Engineer: Which surface of the target does the binder cover? The target is a DUF86 domain-containing protein from Actinomyces, and the binder is a 78-residue minibinder.

Target: MRLTAYQLCQEALLHCERARRYAERDLSDPVVVDAIALRMAAMIDVLHRLPDSVRQECFGDEWGDIWGMRNRIVHGYMTVDPRVITLTVQQDLAQVEHEVRCWMQDHAQ

Starting binder: MSKELKFKRLLWKVFLSGSDKQKKILKDFASTLSKEELEEFFENTLKIAEERHKKRGDSLGQLYIDLIKEEEEIYVKN

Analyst: Mainly two helical stretches and the loop between them, from the target's Gly68 to Asp92. The binder's first helix lies along the helices, while its third meets the loop. All structures and binding effects here are computed, not measured.

Engineer: The first trial makes R9H, L16E and R52A. Binder Arg9 salt-bridges target Asp92, Leu16 rests against target Met69, Arg72 and Ile73, and Arg52 hydrogen-bonds to the target loop's backbone. Should I worry about binding?

Analyst: Yes, it is predicted to worsen. His9 trades the salt bridge for a hydrogen bond, Ala52 loses the backbone bonds, and Glu16 puts negative charge near the target's acidic Asp92. Any could contribute. The start remains the incumbent, the best design so far, on which each trial builds.

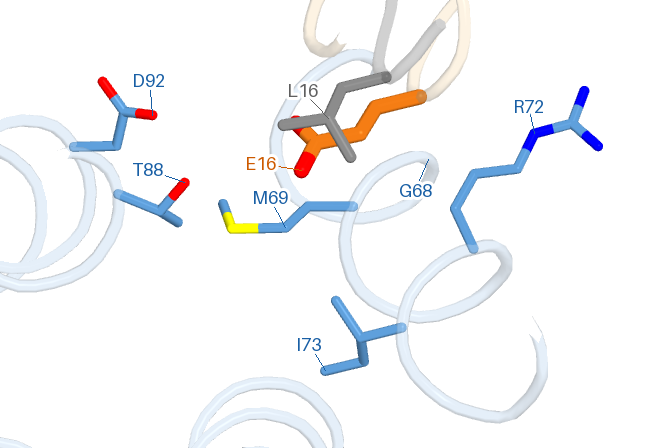
L16E near Met69, Arg72 and Asp92, with the old side chain gray, the new one orange and target residues blue. Only one of the repeated predictions is pictured each time, with dashes for its possible hydrogen bonds; some don't hold up in repeat predictions, and the text doesn't count them.

Engineer: Is the target expected to be held less tightly after W12L and S17Q? Binder Trp12 contacts target Ile73, Gly76, Val80 and Val84 and hydrogen-bonds to Thr88; Ser17 has no steady partner.

Analyst: Yes, far less tightly, by prediction. The binder cannot be placed reliably, so its new contacts are unknown. Leucine may be too small for that hydrophobic patch, though S17Q could share the blame.

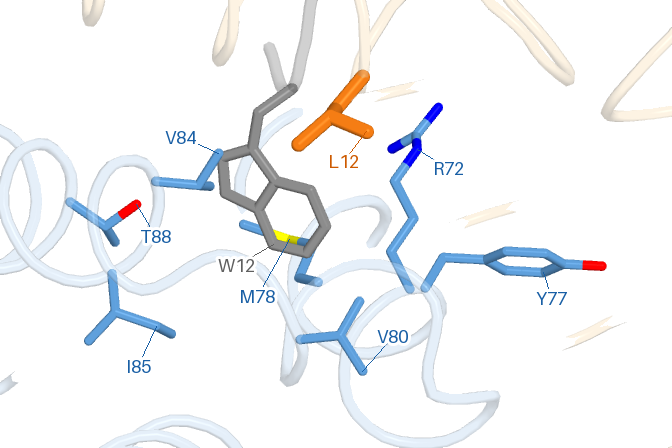
W12L beside target Val80, Val84 and Thr88.

Engineer: Tell me what R9Y and R52K do to affinity. Binder Arg9 meets target Leu87, Gln91 and Asp92, and Arg52 bonds to the backbone of target Met78 and Val80.

Analyst: They raise predicted affinity, and both enter the incumbent. Tyr9 lies against the same target residues and hydrogen-bonds to Asp92. Lys52 loses the backbone bonds but stays against target Thr79 and Pro82. A ring with a polar tip plausibly suits position 9's partly greasy surroundings, but neither edit is isolated.

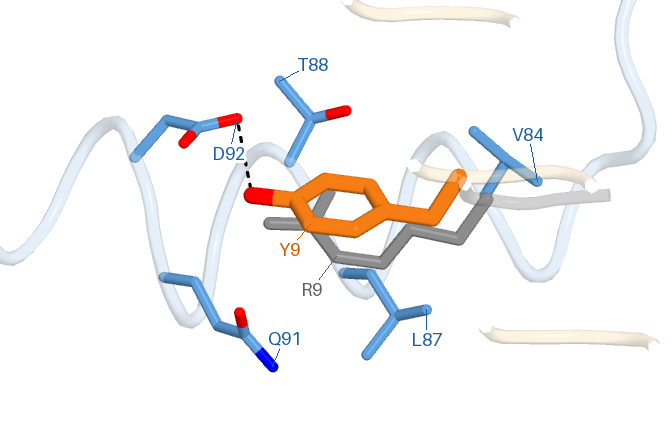
R9Y beside target Leu87, Gln91 and Asp92.

Engineer: Binder Ala49 and His53 only graze target Thr79. With A49K and H53K, is binding expected to be kept, gained or lost?

Analyst: Likely lost, by a large margin. Both lysines still only graze Thr79, while contacts with target His75 disappear elsewhere. The local contacts don't explain so large a drop.

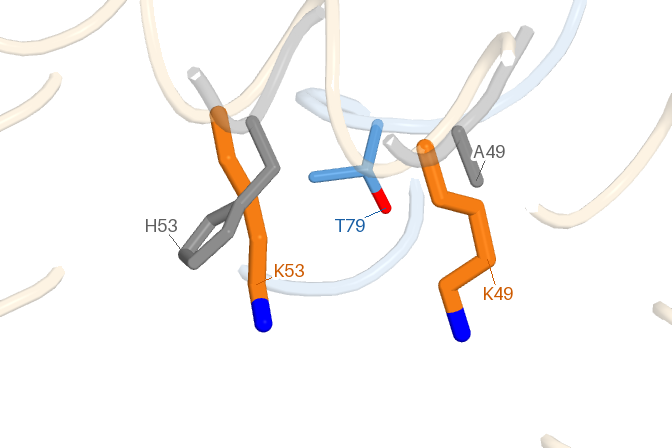
A49K and H53K near target Thr79.

Engineer: I only have budget for improvements. Does K21R with H53K qualify? Binder Lys21 salt-bridges target Glu62, and His53 brushes target Thr79.

Analyst: It qualifies; computed binding goes up, and both edits carry forward. Arg21 pairs with target Asp65 instead, perhaps a better-placed salt bridge, while Lys53 adds no contact. Since H53K is tolerated here, A49K looks the likelier cause of the previous loss.

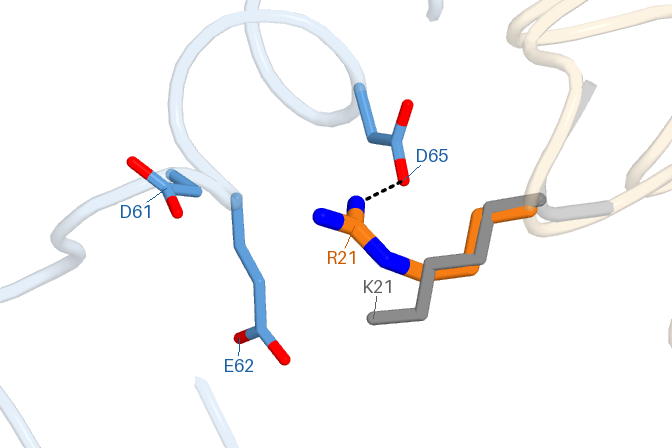
K21R near target Asp61, Glu62 and Asp65.

Engineer: Could L16F, R21Y and Q62F wreck binding? Binder Leu16 sits against target Met69 and Ile73, Arg21 pairs with target Asp65, and Gln62 skims target His75.

Analyst: Yes, it is predicted to worsen sharply. Phe16 reaches target Thr88 but loses a backbone hydrogen bond to Met69, and neither Tyr21 nor Phe62 finds a steady partner. Binder Ser19 also releases Asp65, so lost polar contacts may matter alongside the added bulk.

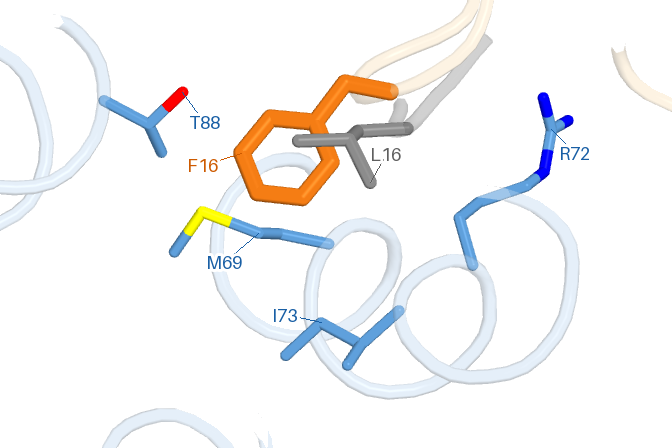
L16F among target Met69, Ile73 and Thr88.

Engineer: Is the target predicted to be bound less tightly after L63E and L67F? Binder Leu63, in the fourth helix, leans on target His75; Leu67 has no lasting contact.

Analyst: No, about equally tightly in the prediction, so the incumbent stays. Glu63 salt-bridges target Arg72 and hydrogen-bonds to His75, while Phe67 remains unengaged. The cost of stripping water from glutamate, or an effect of L67F, may offset those bonds.

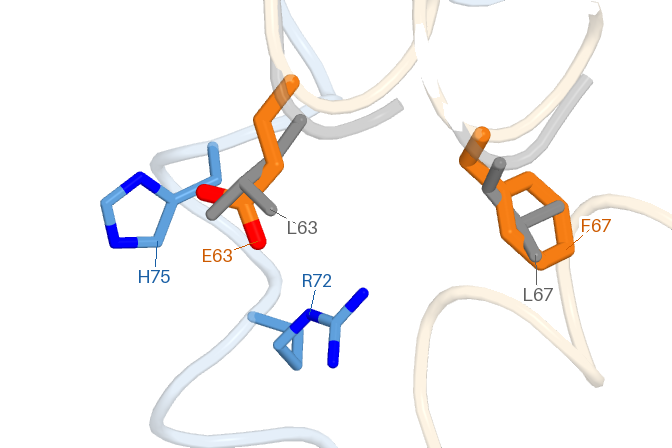
L63E and L67F with target Arg72 and His75.

Engineer: What do M1W, W12Y and L60I do to affinity? Binder Met1 touches target Leu87, Trp12 bonds to target Thr88, and Leu60 grazes target Val74.

Analyst: They lower modelled affinity greatly. Trp1 keeps Leu87, and Ile60 gains target His75 and Met78. Tyr12 covers the same patch as tryptophan but bonds to the backbone of target Tyr77 instead. Losing the Thr88 bond is a plausible cause, though the edits aren't separated.

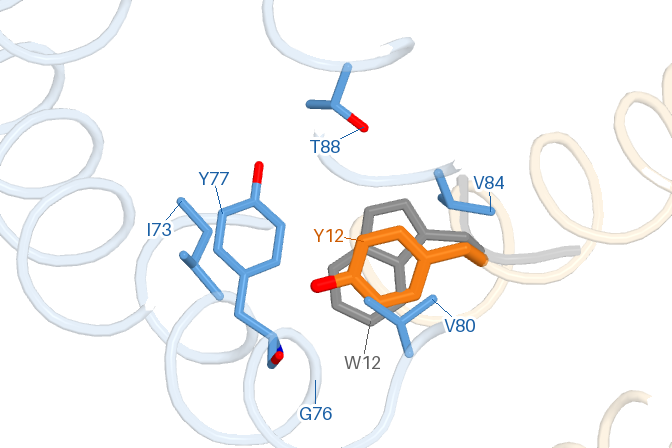
W12Y among target Tyr77, Val80, Val84 and Thr88.

Engineer: Would L16S with A49P keep, gain or lose binding? Binder Leu16 covers target Met69 and Ile73, and Ala49 now rests on target Thr79.

Analyst: A heavy loss is expected. The binder shifts, Ser16 only brushes target Arg72, and Pro49 leaves Thr79. Serine removes hydrophobic bulk and proline tends to disrupt helices, so either could unseat it.

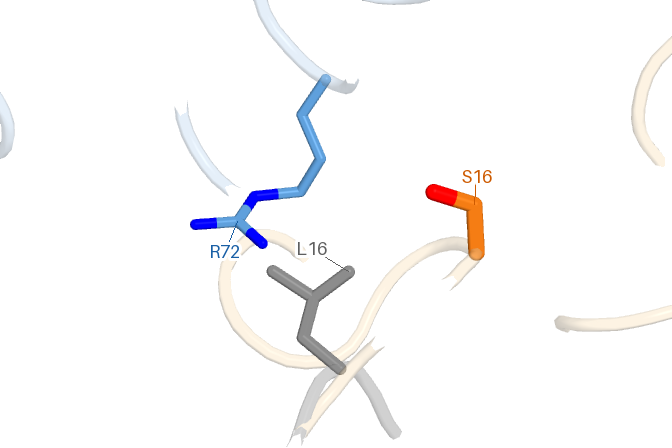
L16S near target Arg72, with the old binder laid onto the new pose.

Engineer: Do F15Y and I48Q earn a place in my budget? Binder Phe15 lies against target Arg72, His75 and Gly76; Ile48 hardly reaches target Thr79 and Asp81.

Analyst: They don't; predicted binding is essentially flat. Tyr15 adds a hydrogen bond to Arg72's backbone but leaves His75, and Gln48 bonds to Asp81. Binder Ser19 loses its bond to target Asp65, so gains and losses may cancel.

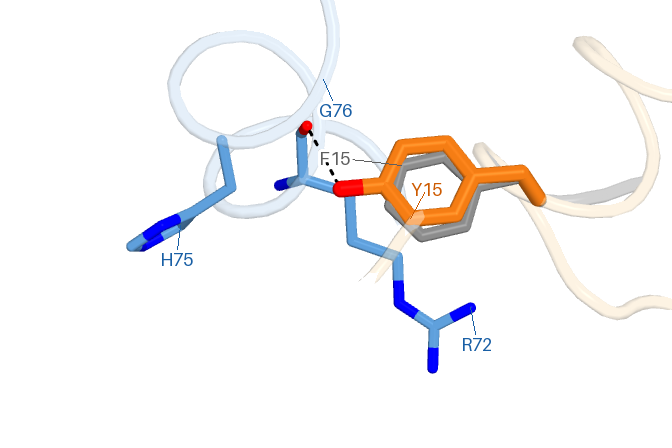
F15Y beside target Arg72, His75 and Gly76.

Engineer: Should L5M, R56H and G61A worry me? Binder Leu5 contacts target Arg83 and Leu87, Arg56 contacts target Met78, and Gly61 skims target His75 and Thr79.

Analyst: Yes, binding is predicted to be much worse. Met5 adds target Val84, His56 keeps Met78 and Ala61 meets Thr79, but binder Lys8 no longer nestles against target Asp81. The contacts explain little; the binder's loop may need glycine's flexibility.

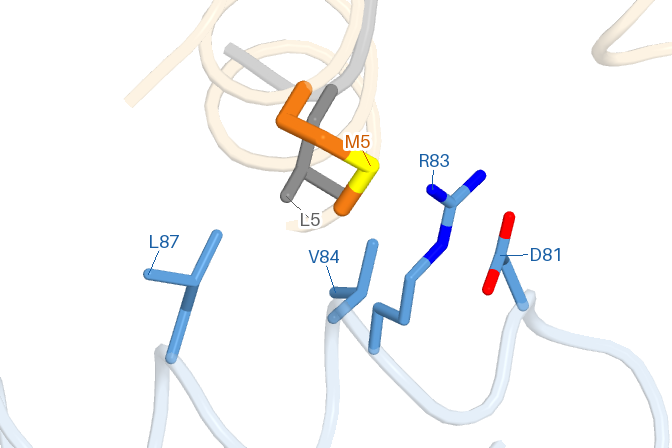
L5M near target Arg83, Val84 and Leu87.

Engineer: Is the grip expected to loosen after L5V and K13F? Binder Leu5 lies on target Arg83 and Leu87, and Lys13 salt-bridges target Asp92.

Analyst: Yes, the computed grip is far looser, and no trustworthy arrangement emerges. Phenylalanine cannot form that salt bridge, and valine is shorter and less suited to helices than leucine. Either could be responsible.

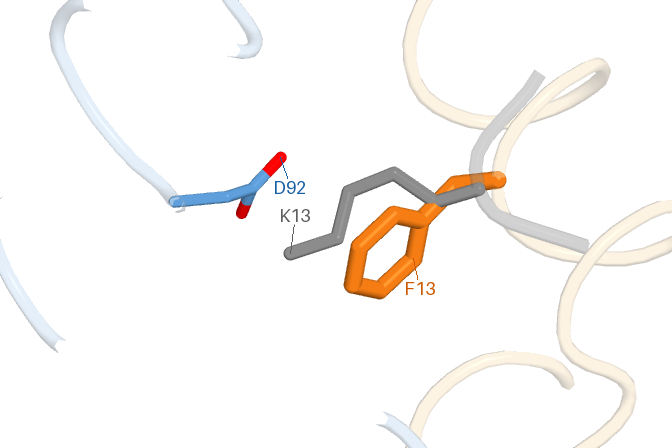
K13F near target Asp92, with the variant laid onto the earlier design's pose.

Engineer: Tell me how Y9K and G61S affect affinity. Binder Tyr9 spans target Leu87, Gln91 and Asp92, and Gly61 lightly touches target His75 and Thr79.

Analyst: They lower it steeply in the prediction. Lys9 salt-bridges Asp92 and hydrogen-bonds to Gln91, but fits closely only against Leu87; Ser61 settles on Thr79. Charge pairing may not replace the ring's coverage, or losing glycine may strain the loop.

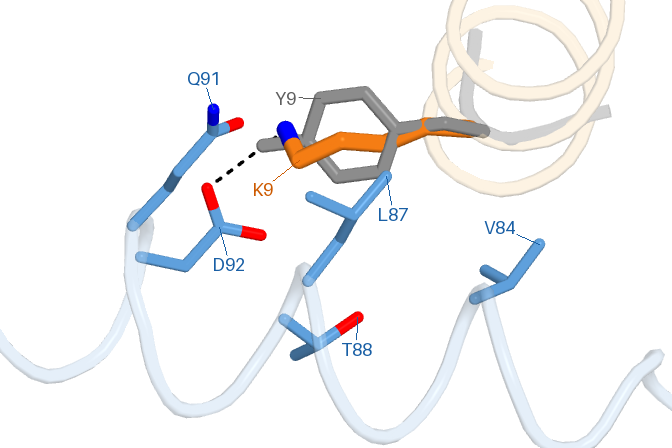
Y9K beside target Leu87, Gln91 and Asp92.

Engineer: Is binding kept, gained or lost with F15V and L16W? Binder Phe15 covers target Arg72, His75 and Gly76, and Leu16 covers target Met69 and Ile73.

Analyst: A large loss is expected. Val15 disengages, Trp16 takes over phenylalanine's former partners, and binder Trp12 loses its bond to target Thr88. Moving the bulk along the helix probably spoils its fit.

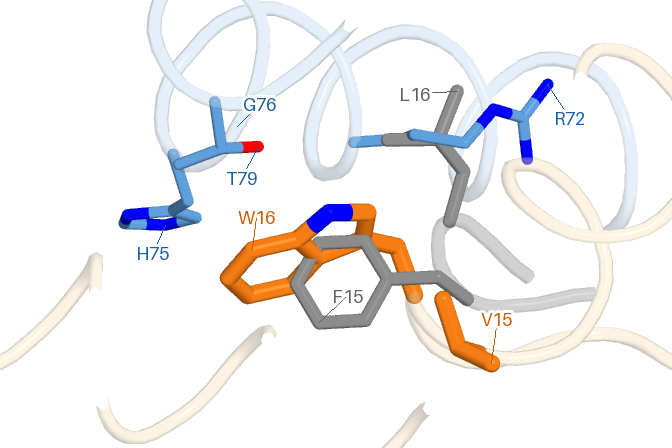
L16W and F15V near target Arg72, His75 and Gly76, with the old binder laid onto the new pose.

Engineer: Does G61Y with L63T qualify as an improvement? Binder Gly61 grazes target His75 and Thr79, and Leu63 rests on that histidine.

Analyst: It doesn't; modelled binding goes far down. Tyr61 reaches target Met78, but Thr63 loses His75. Each trial replacing Gly61 has fared badly, which suggests a backbone requirement, although other edits always accompany it.

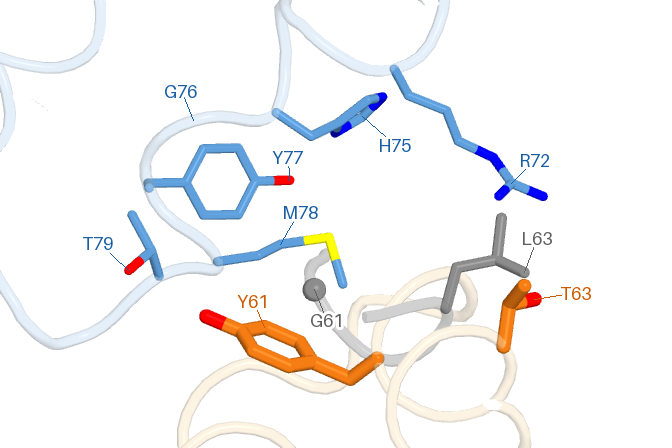
G61Y and L63T near target His75, Met78 and Thr79.

Engineer: Might K8V and F15H damage binding? Binder Lys8 salt-bridges target Asp81, and Phe15 lies over target Arg72, His75 and Gly76.

Analyst: Yes, severe damage is predicted. Val8 touches target Val84 instead, and His15 retains only a backbone hydrogen bond to Arg72. The lost charge pair and lost ring contacts could both matter.

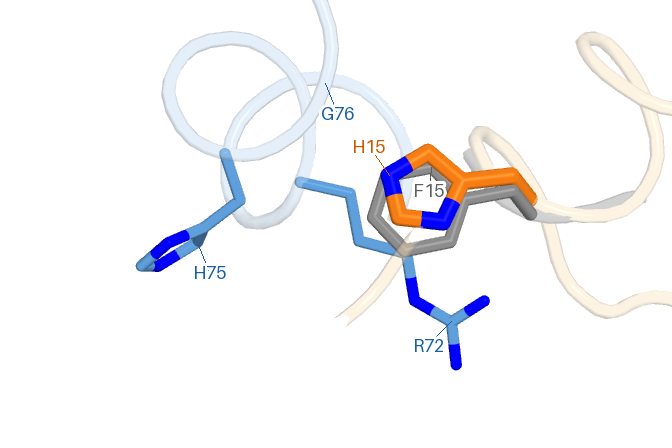
F15H beside target Arg72, His75 and Gly76.

Engineer: Is the target predicted to be held less tightly after Q22E, L60S and L63E? Binder Gln22 skims target Asp65, Leu60 skims target Val74, and Leu63 leans on target His75.

Analyst: No, more tightly by prediction, and all three join the incumbent. Glu22 has no steady partner, Ser60 meets target Met78, and Glu63 hydrogen-bonds to His75. Binder Arg56 and Gly61 gain hydrogen bonds to target Met78 and Thr79, respectively, suggesting a better-seated loop. L63E gives no gain when paired with L67F, so the combination may matter.

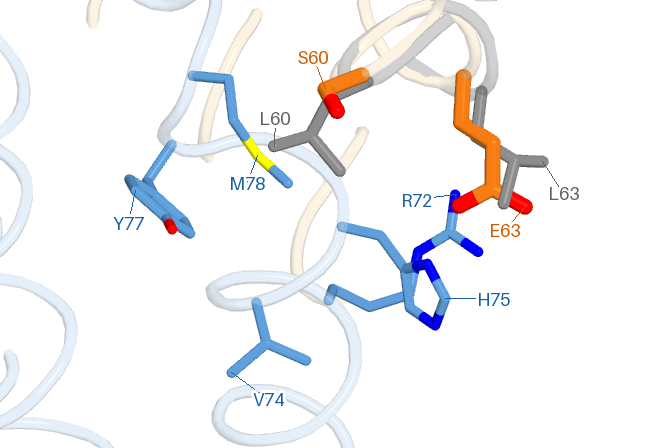
L60S and L63E near target Val74, His75 and Met78.

Engineer: What happens to affinity with Y9E and Y64L? Binder Tyr9 contacts target Leu87 and Gln91 and bonds to Asp92; Tyr64 touches target Val80.

Analyst: Computed affinity falls drastically, with no dependable placement of the binder. Glu9 would probably repel Asp92, and removing the ring at position 64 may add to the loss.

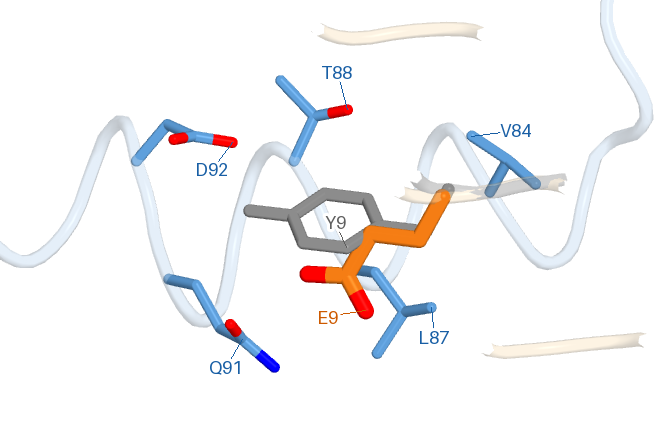
Y9E near target Leu87, Gln91 and Asp92, with the variant laid onto the earlier design's pose.

Engineer: Are K8M, K53F and E63L worth my budget? Binder Lys8 pairs with target Asp81 near the like-charged Arg83, Lys53 brushes target Thr79, and Glu63 bonds to target His75.

Analyst: No; predicted binding goes down. Met8, Phe53 and Leu63 touch Asp81, Thr79 and His75, respectively, but the salt bridge and hydrogen bond vanish, as do the bonds from binder Arg56 and Gly61 to the target's loop. Greasy contact seems a poor substitute here.

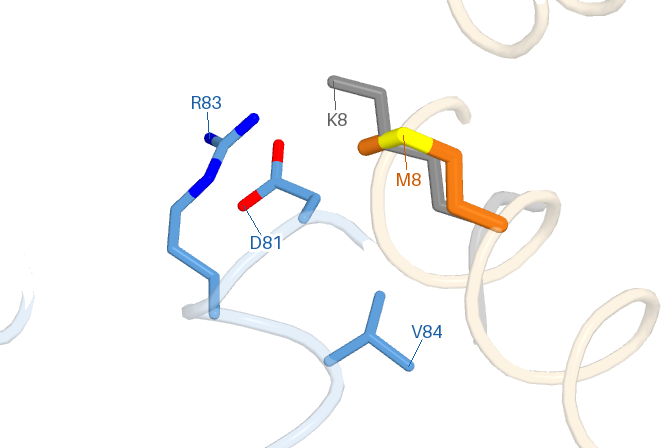
K8M near target Asp81, Arg83 and Val84.

Engineer: Which design is best overall?

Analyst: The incumbent carrying R9Y, K21R, Q22E, R52K, H53K, L60S and L63E. It is predicted to bind far better than the start, with a confidently modelled interface.

Final binder: MSKELKFKYLLWKVFLSGSDREKKILKDFASTLSKEELEEFFENTLKIAEEKKKKRGDSSGQEYIDLIKEEEEIYVKN

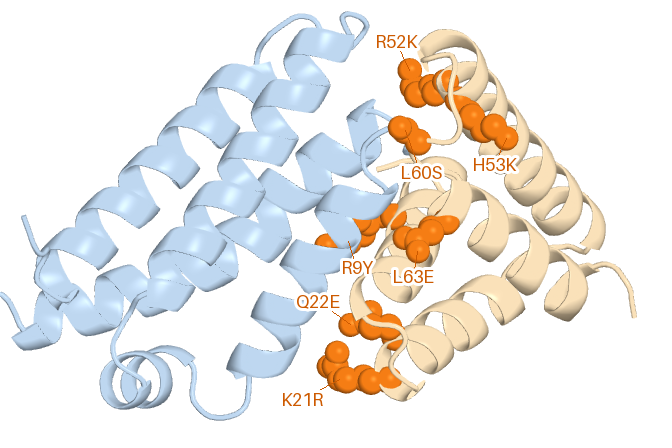
The whole final complex, target pale blue and binder pale orange, with side chains that differ from the start as orange spheres.

Engineer: What does this target want from a binder?

Analyst: The edits come in groups, so individual roles are inferred. The predictions favor a hydrophobic center on the binder's first helix: Trp12 covering target Val80 and Val84 while bonding to Thr88, phenylalanine or perhaps tyrosine at 15 over target Arg72 and Gly76, and Leu16 against target Met69 and Ile73. Around it, they favor Leu5 and Tyr9 on target Leu87, with Lys8 and Lys13 pairing with target Asp81 and Asp92.

Facing the target's His75, Met78 and Thr79, they favor small binder residues at 49, 60 and 61, with Arg56 and Glu63 supplying hydrogen bonds. They disfavor shrinking the central aromatics, resizing Leu16, replacing Gly61, putting acids near target Asp92, or trading the flanking salt bridges for hydrophobic side chains.